Side-chain changes in a minibinder against a UPF0033 domain

A lysine sits on one helix of our target, its positive charge right beside a patch of leucines. The target is a UPF0033 domain-containing protein from Gammaproteobacteria, and we approach it with a 78-residue minibinder. Every structure and effect we discuss is a model's prediction, untested by experiment.

Here is the target: MNDPNQQLPRIAYEEITTHVVTTDVDASGLRCPLPLLRAKQTLRELASGELLRVRATDAGSVRDFYAFAEISGHALEGFCEQDGCYLYLLRKK

And here is the starting binder: HNYGRDLEELEAFLAYVEERSDNEPAKISFRSIVNAFGAWHAMYVRHGGRLSPEDMEFFVDLLDFALDFAAYFRKALQ

Computed backbone of the complex, before any changes:
Amino acid sequence: MNDPNQQLPRIAYEEITTHVVTTDVDASGLRCPLPLLRAKQTLRELASGELLRVRATDAGSVRDFYAFAEISGHALEGFCEQDGCYLYLLRKK
Amino acid sequence: HNYGRDLEELEAFLAYVEERSDNEPAKISFRSIVNAFGAWHAMYVRHGGRLSPEDMEFFVDLLDFALDFAAYFRKALQ
């Protein structure tokens, strides 16, 4: 059994917030599984290899994004947790 | 379309998955999604199958999301 906190590709806040992405999703204030649903909906509009950044505030989103990357094959390439904010970089397969 | 049948099948499969898979993050996410679909199905029934186009899209997206997890587990537990 994998522990999401031990397997996440942690990067610095400055790196994730200044990263060049195709689109941003702000899922702040949404409870699980809504941040992930928003990301899934947005990924539908991206081409293979394009990059999405997601902001969430529900701690349960960490597990959700880890699980989604595994089941979908999209790559979780960055993660940062700071001040109750959770940021994800997700690359469409 | 019979979304109640979809819900019944997903709930039964979730129970099967919870008994057999060691993938705890994926199981917890799958349960959360099926529960959300169930809550929206109850709202769908309460409104006589007449949700706004926006709410219908959200409801169908929840089903599609649950089916993605179900497909993953179906392969993983073969």
């Amino acid at each position: 059994m994998n522990d999401p906190n031990q397997q996440l590709p942690r990067i610095a806040y400055e790196e994730i917030t200044t990263h060049v992405v195709t689109t941003d999703v702000d899922a702040s204030g949404l409870r699980c599984p809504l941040p992930l649903l928003r990301a899934k909906q947005t990924l539908r509009e991206l081409a293979s290899g394009e990059l999405l950044r997601v902001r969430a505030t529900d701690a349960g989103s960490v597990r959700d994004f880890y699980a989604f990357a595994e089941i979908s094959g999209h790559a979780l390439e960055g993660f940062c947790e700071q001040d109750g904010c959770y940021l994800y970089l997700l690359r469409k397969k | 379309h019979n979304y109640g049948r979809d819900l019944e099948e997903l709930e039964a499969f979730l129970a099967y998955v919870e008994e057999r898979s060691d993938n705890e993050p994926a199981k917890i996410s799958f349960r959360s999604i099926v529960n959300a679909f169930g809550a929206w199905h109850a709202m769908y029934v309460r409104h006589g199958g007449r949700l706004s186009p926006e709410d219908m899209e959200f409801f169908v997206d929840l089903l599609d999301f649950a089916l993605d997890f179900a497909a993953y587990f179906r392969k993983a537990l073969q």

That lysine is target Lys40. The binder's third helix runs past it, covering target Leu34, Leu36 and Leu37 and reaching Ile71, while its second helix lies over target Pro33, Arg63 and Asp64. Each trial alters the best design so far, which we call the working design, and is judged against it.

1. We begin with F58Y+D64M, both in the third helix. Binder Phe58 rests on target Leu34 and Leu37, and binder Asp64 forms a salt bridge with target Lys40. With this pair in place, the binder is predicted to hold the target far more loosely, so we keep the start. Tyr58 trades target Leu34 for Arg38 and Gln41, while Met64 finds no lasting partner. Losing either the charge pair or the leucine contact could be responsible.

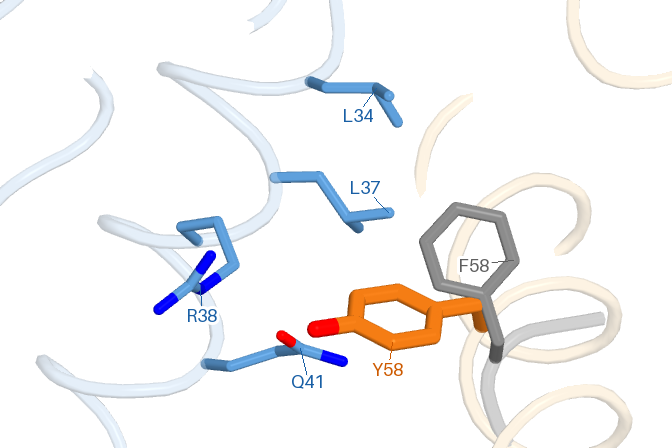
F58Y beside target Leu34, Leu37, Arg38 and Gln41, with the old side chain gray, the new one orange and target residues blue. In every panel, a dashed line is a polar contact in that particular model; a bond that most other predictions lack is treated as absent in the text.

2. Next is F65Y. Binder Phe65, midway along the third helix, sits among target Leu36, Leu37, Lys40 and Phe68. What F65Y does to predicted binding is weaken it, and we set it aside. The tyrosine loses touch with target Phe68, although binder Ser29 gains a hydrogen bond to target Arg63. This largely greasy spot probably has little to offer an added hydroxyl.

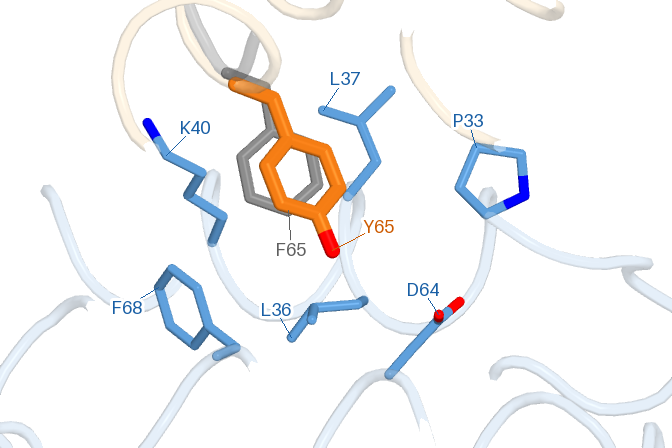
F65Y with target Pro33, Leu36, Leu37, Lys40, Asp64 and Phe68.

3. F69Y+Y72F moves a hydroxyl between two rings late in the third helix. Binder Phe69 touches target Ala67 and Ile71, while binder Tyr72 lies against Ile71 and hydrogen-bonds to target Glu70. With the pair introduced, computed affinity rises, and this becomes the working design. Tyr69 keeps only Ile71, and Phe72 leans on Glu70 and Ile71 without the hydrogen bond. These contacts don't explain the gain, and we can't credit either change alone.

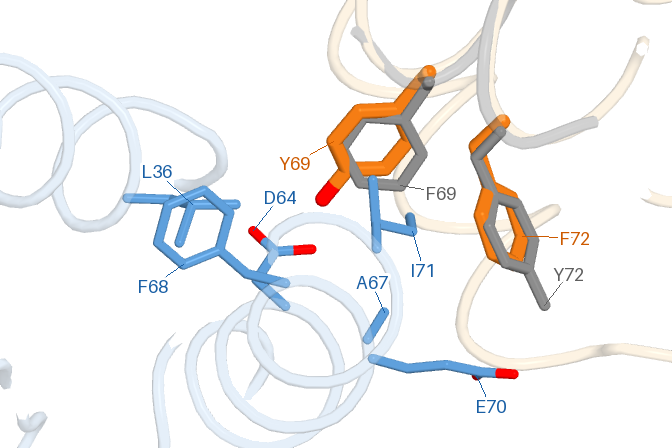
F69Y+Y72F with target Leu36, Asp64, Ala67, Phe68, Glu70 and Ile71.

4. We cross to the second helix for I33E, where binder Ile33 lies against target Pro33. Against the target, this variant is predicted to perform far worse than the working design, so isoleucine stays. The glutamate still reaches Pro33, but a proline ring cannot compensate a charge, and shielding the carboxylate from water is probably costly.

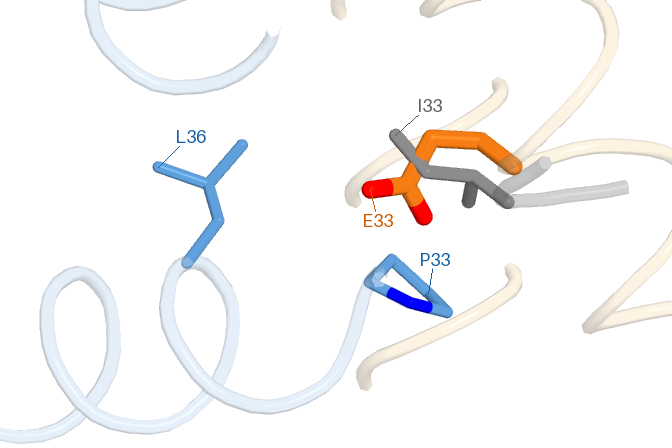
I33E with target Pro33 and Leu36.

5. Now take Y69R, which replaces the binder tyrosine resting on target Ile71. If Y69R is introduced, the computed verdict for binding is severe impairment, and we keep the tyrosine. The variant can't be placed reliably on the target, so we have no new contacts to read. Plausibly, a flexible, charged chain covers isoleucine less well than a ring does.

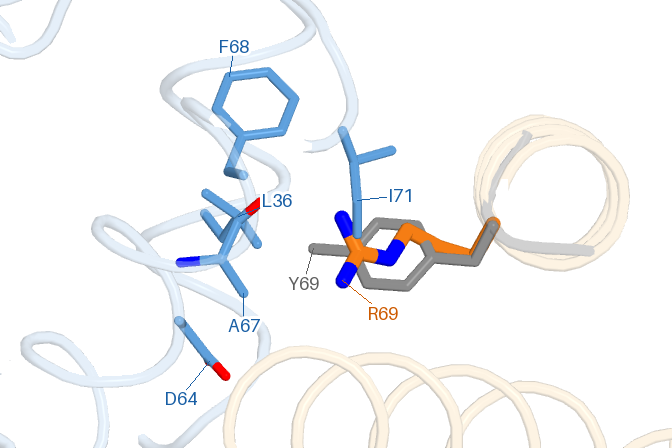
Y69R laid onto the earlier design's pose, with target Leu36, Asp64, Ala67, Phe68 and Ile71.

6. I33N returns us to the binder isoleucine on target Pro33, this time with a neutral amide. Once asparagine is in, the modelled binder binds much more loosely, and we discard the change. Asn33 only grazes the proline. Taken with the glutamate, this suggests that even without a charge, a polar group is a poor substitute for the isoleucine's nonpolar fit.

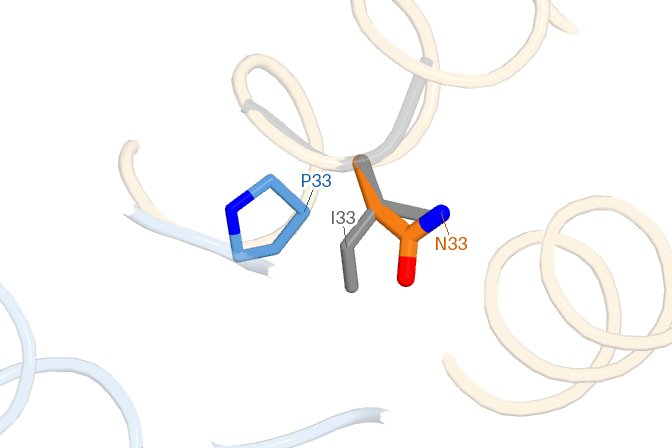
I33N with target Pro33.

7. S29Y sits one turn earlier in the second helix. Binder Ser29 nestles against target Asp64 and hydrogen-bonds to it. The predicted effect of S29Y is to weaken binding greatly, so serine stays. Tyr29 touches target Pro33, Leu36 and Asp64, but the hydrogen bond is gone. Binder Pro25 also leaves target Pro4, and binder Phe72 leaves target Glu70, as though the large ring were levering the proteins apart.

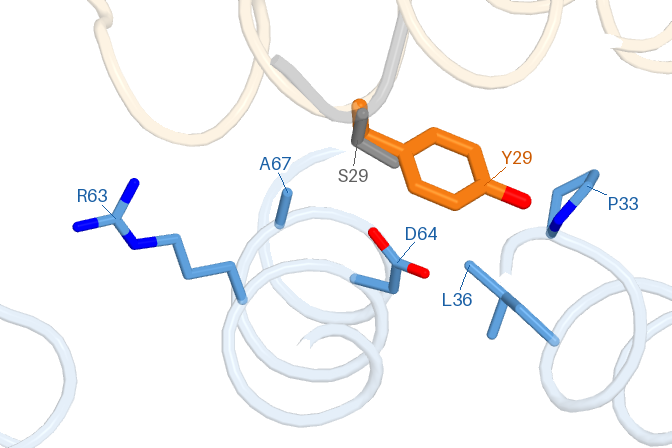
S29Y with target Pro33, Leu36, Arg63, Asp64 and Ala67.

8. Consider N23A+L62V. Binder Asn23, in the loop before the second helix, hydrogen-bonds to target Glu70, and binder Leu62, in the third helix, meets target Leu37. With both changes introduced, predicted affinity falls sharply, and neither is kept. Ala23 has no stable contact, while Val62 still reaches Leu37. The lost hydrogen bond is one suspect, but valine is shorter than leucine and less comfortable in a helix, so either change may contribute.

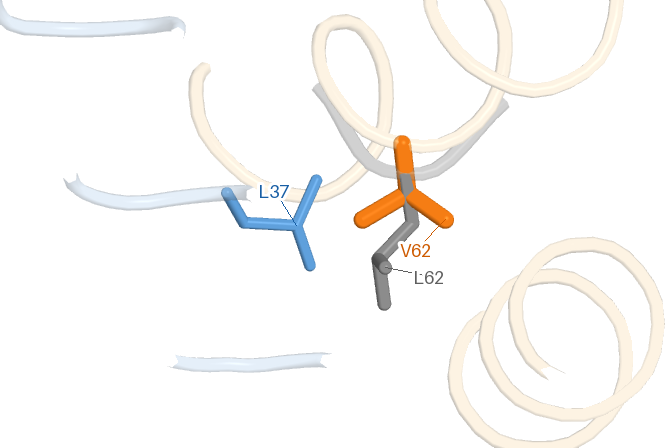
L62V with target Leu37.

9. S29L puts a nonpolar side chain where binder Ser29 hydrogen-bonds to target Asp64. In the model, this variant performs far worse than the working design, which stands. Leu29 contacts target Leu36, Asp64 and Ala67 but cannot make that bond. Elsewhere, the binder's own Asp64 loses its bridge to target Lys40, and binder Phe72 loses target Glu70. Leucine and tyrosine together suggest that this position needs something small that can hydrogen-bond.

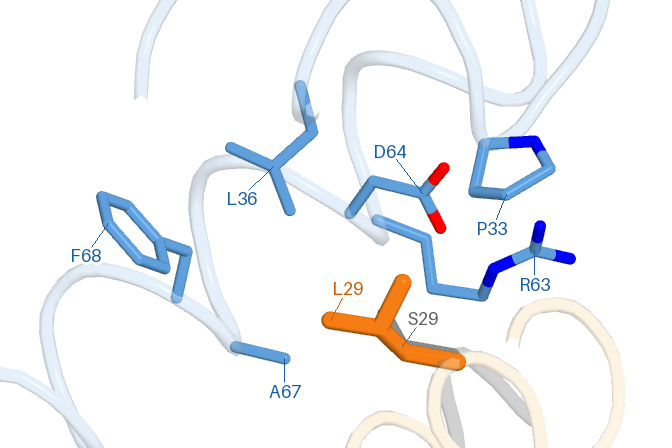
S29L with target Pro33, Leu36, Arg63, Asp64, Ala67 and Phe68.

10. S32D alters a serine in the binder's second helix that just brushes target Cys32 and Pro33. If we introduce it, the predicted verdict is a large impairment, so we leave it out. No dependable bound arrangement emerges, which makes any explanation tentative. There may be too little room, or too little water, for a carboxylate against this target loop.

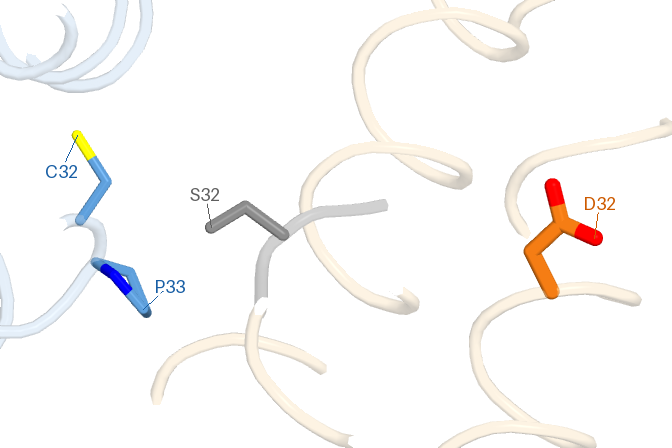
S32D laid onto the earlier design's pose, with target Cys32 and Pro33.

11. Back on the third helix, D68E lengthens binder Asp68, which forms a salt bridge with target Lys40. Once glutamate is in place, the binder is expected to bind more tightly, and we carry it forward. Glu68 keeps the bridge, while binder Asp64 gives up its own to that lysine. The longer reach may allow better geometry, and glutamate also generally suits a helix better than aspartate.

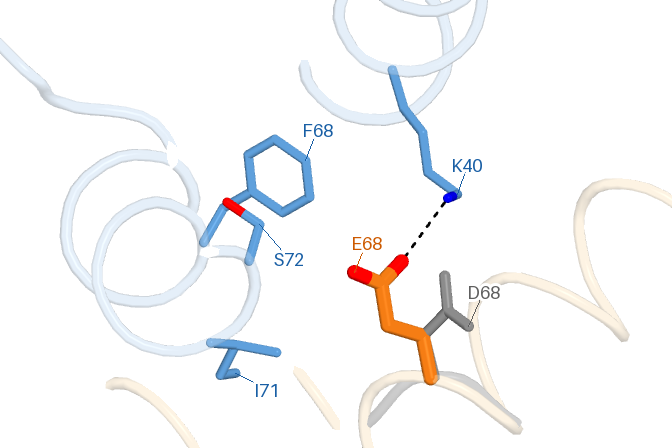
D68E with target Lys40, Phe68, Ile71 and Ser72.

12. D22S+I33W pairs a loop change with a helix change. Binder Asp22 has no consistent contact with the target, and binder Ile33 sits on target Pro33. What the pair does to modelled binding is weaken it severely, so we drop both. Ser22 remains unengaged, while Trp33 spreads over target Pro33, Leu36 and Leu37. Target Leu37 now meets binder Asp61 instead of Leu62, and binder Ser29 fits less closely against target Asp64. Crowding by tryptophan seems likely, though we can't exclude an effect from the loop.

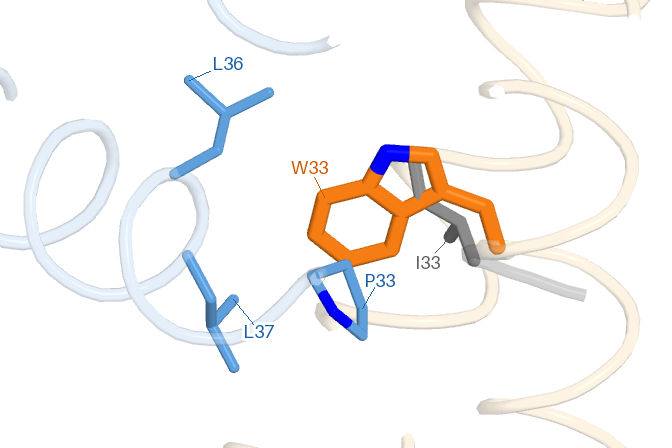
I33W with target Pro33, Leu36 and Leu37.

13. Now we have I28A+Y69F. Binder Ile28, in the second helix, lies along target Arg63, and binder Tyr69 touches target Ile71. With these introduced, computed affinity falls, and the working design stands. Ala28 still touches Arg63, and Phe69 regains target Ala67. Binder Asp64 recovers its bridge to target Lys40, while binder Ser29 sits less snugly on target Asp64. Alanine may bury too little surface, or the tyrosine hydroxyl may matter, but no variant separates the two.

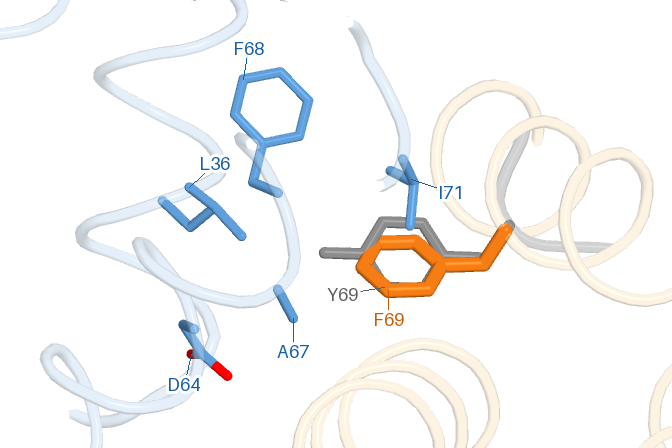
Y69F with target Leu36, Asp64, Ala67, Phe68 and Ile71.

14. D61E lengthens another acid in the third helix. Binder Asp61 hydrogen-bonds to target Gln41 and forms a salt bridge with target Arg44. The variant is predicted to perform about on par with the working design, so we retain aspartate. Glu61 preserves both interactions and lies closer against Gln41, and binder Asp64 again bridges to target Lys40. Glutamine and arginine are flexible and can apparently accommodate either length.

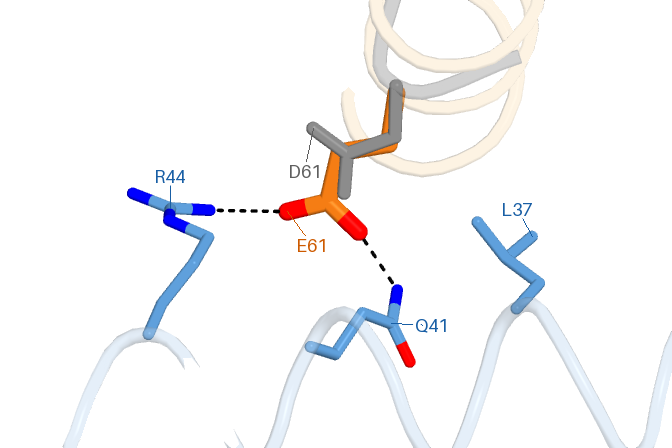
D61E with target Leu37, Gln41 and Arg44.

15. A26M+F58L involves both contacting helices. Binder Ala26 scarcely reaches target Ala67 and Ile71, while binder Phe58 covers target Leu34 and Leu37. If the pair goes in, the modelled verdict is much poorer binding, and we keep neither. Met26 now presses on Ala67 and Ile71, but Leu58 loses Leu34. Binder Asn23 also loses its hydrogen bond to target Glu70, binder Ser29 its close fit on target Asp64, and binder Phe65 its contact with target Leu37. Methionine may act as a wedge, leucine may cover too little, or both.

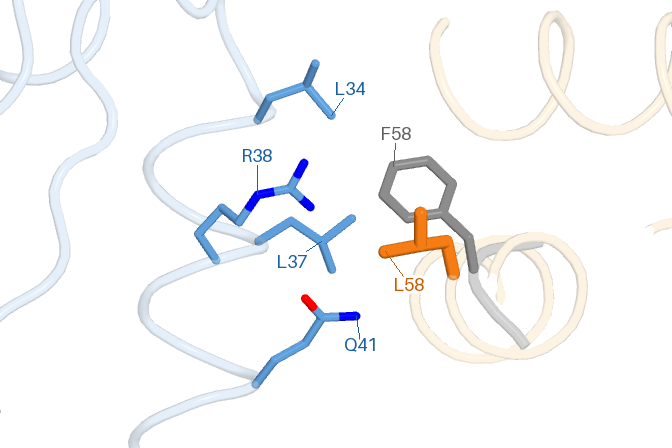
F58L with target Leu34, Leu37, Arg38 and Gln41.

16. F65L replaces the binder ring that sits among target Leu36, Leu37, Lys40 and Phe68. With leucine there, the binder is predicted to bind more tightly, and this becomes the working design. Leu65 lets go of Leu37 but keeps the others, and binder Asp64 now both lies against target Lys40 and bridges to it. Given the tyrosine result, a smaller, wholly nonpolar side chain seems to fit better, perhaps letting the lysine settle between the binder's acids.

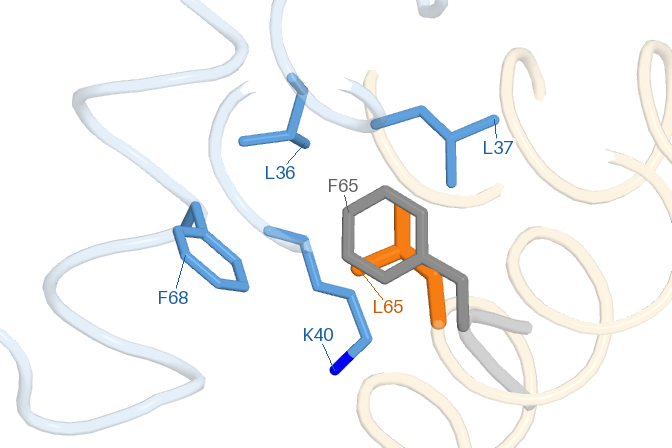
F65L with target Leu36, Leu37, Lys40 and Phe68.

The best design in this series carries F65L+D68E+F69Y+Y72F. Its predicted binding is far better than the start's, and its interface is modelled with confidence.

Here is its sequence: HNYGRDLEELEAFLAYVEERSDNEPAKISFRSIVNAFGAWHAMYVRHGGRLSPEDMEFFVDLLDLALEYAAFFRKALQ

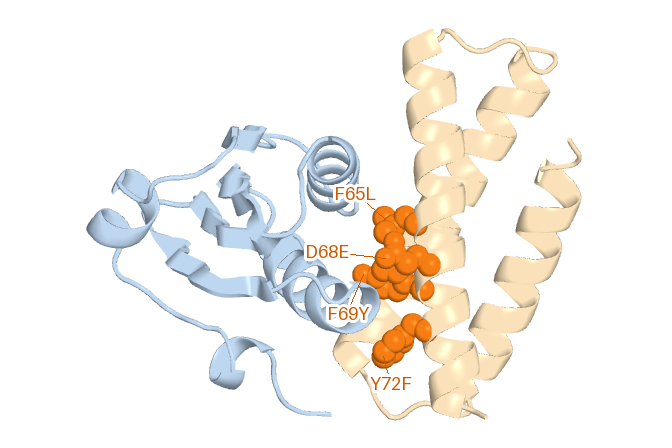
The whole final complex, with the target pale blue, the binder pale orange and the side chains that differ from the start as orange spheres.

So what does this target want? Along the binder's third helix, the predictions favor a nonpolar strip edged with acids. Binder Phe58, Leu62 and Leu65 cover the target's leucines and Phe68, with leucine preferred to either ring tried at 65. Binder Asp64 and Glu68 flank target Lys40, and either acid at binder position 61 serves target Gln41 and Arg44, the latter also pairing with binder Glu57. Over target Ile71, the favored combination is binder Tyr69 with Phe72.

On the second helix, the predictions favor a small hydrogen-bonding serine at 29 facing target Asp64, and a medium-sized nonpolar isoleucine at 33 facing target Pro33. They also support keeping binder Asn23 and Ile28, although, as with positions 58, 62 and 64, that evidence comes only from paired changes. They argue against bulk at binder position 29, aspartate at 32, polar residues and probably very large ones at 33, tyrosine at 65 and arginine at 69.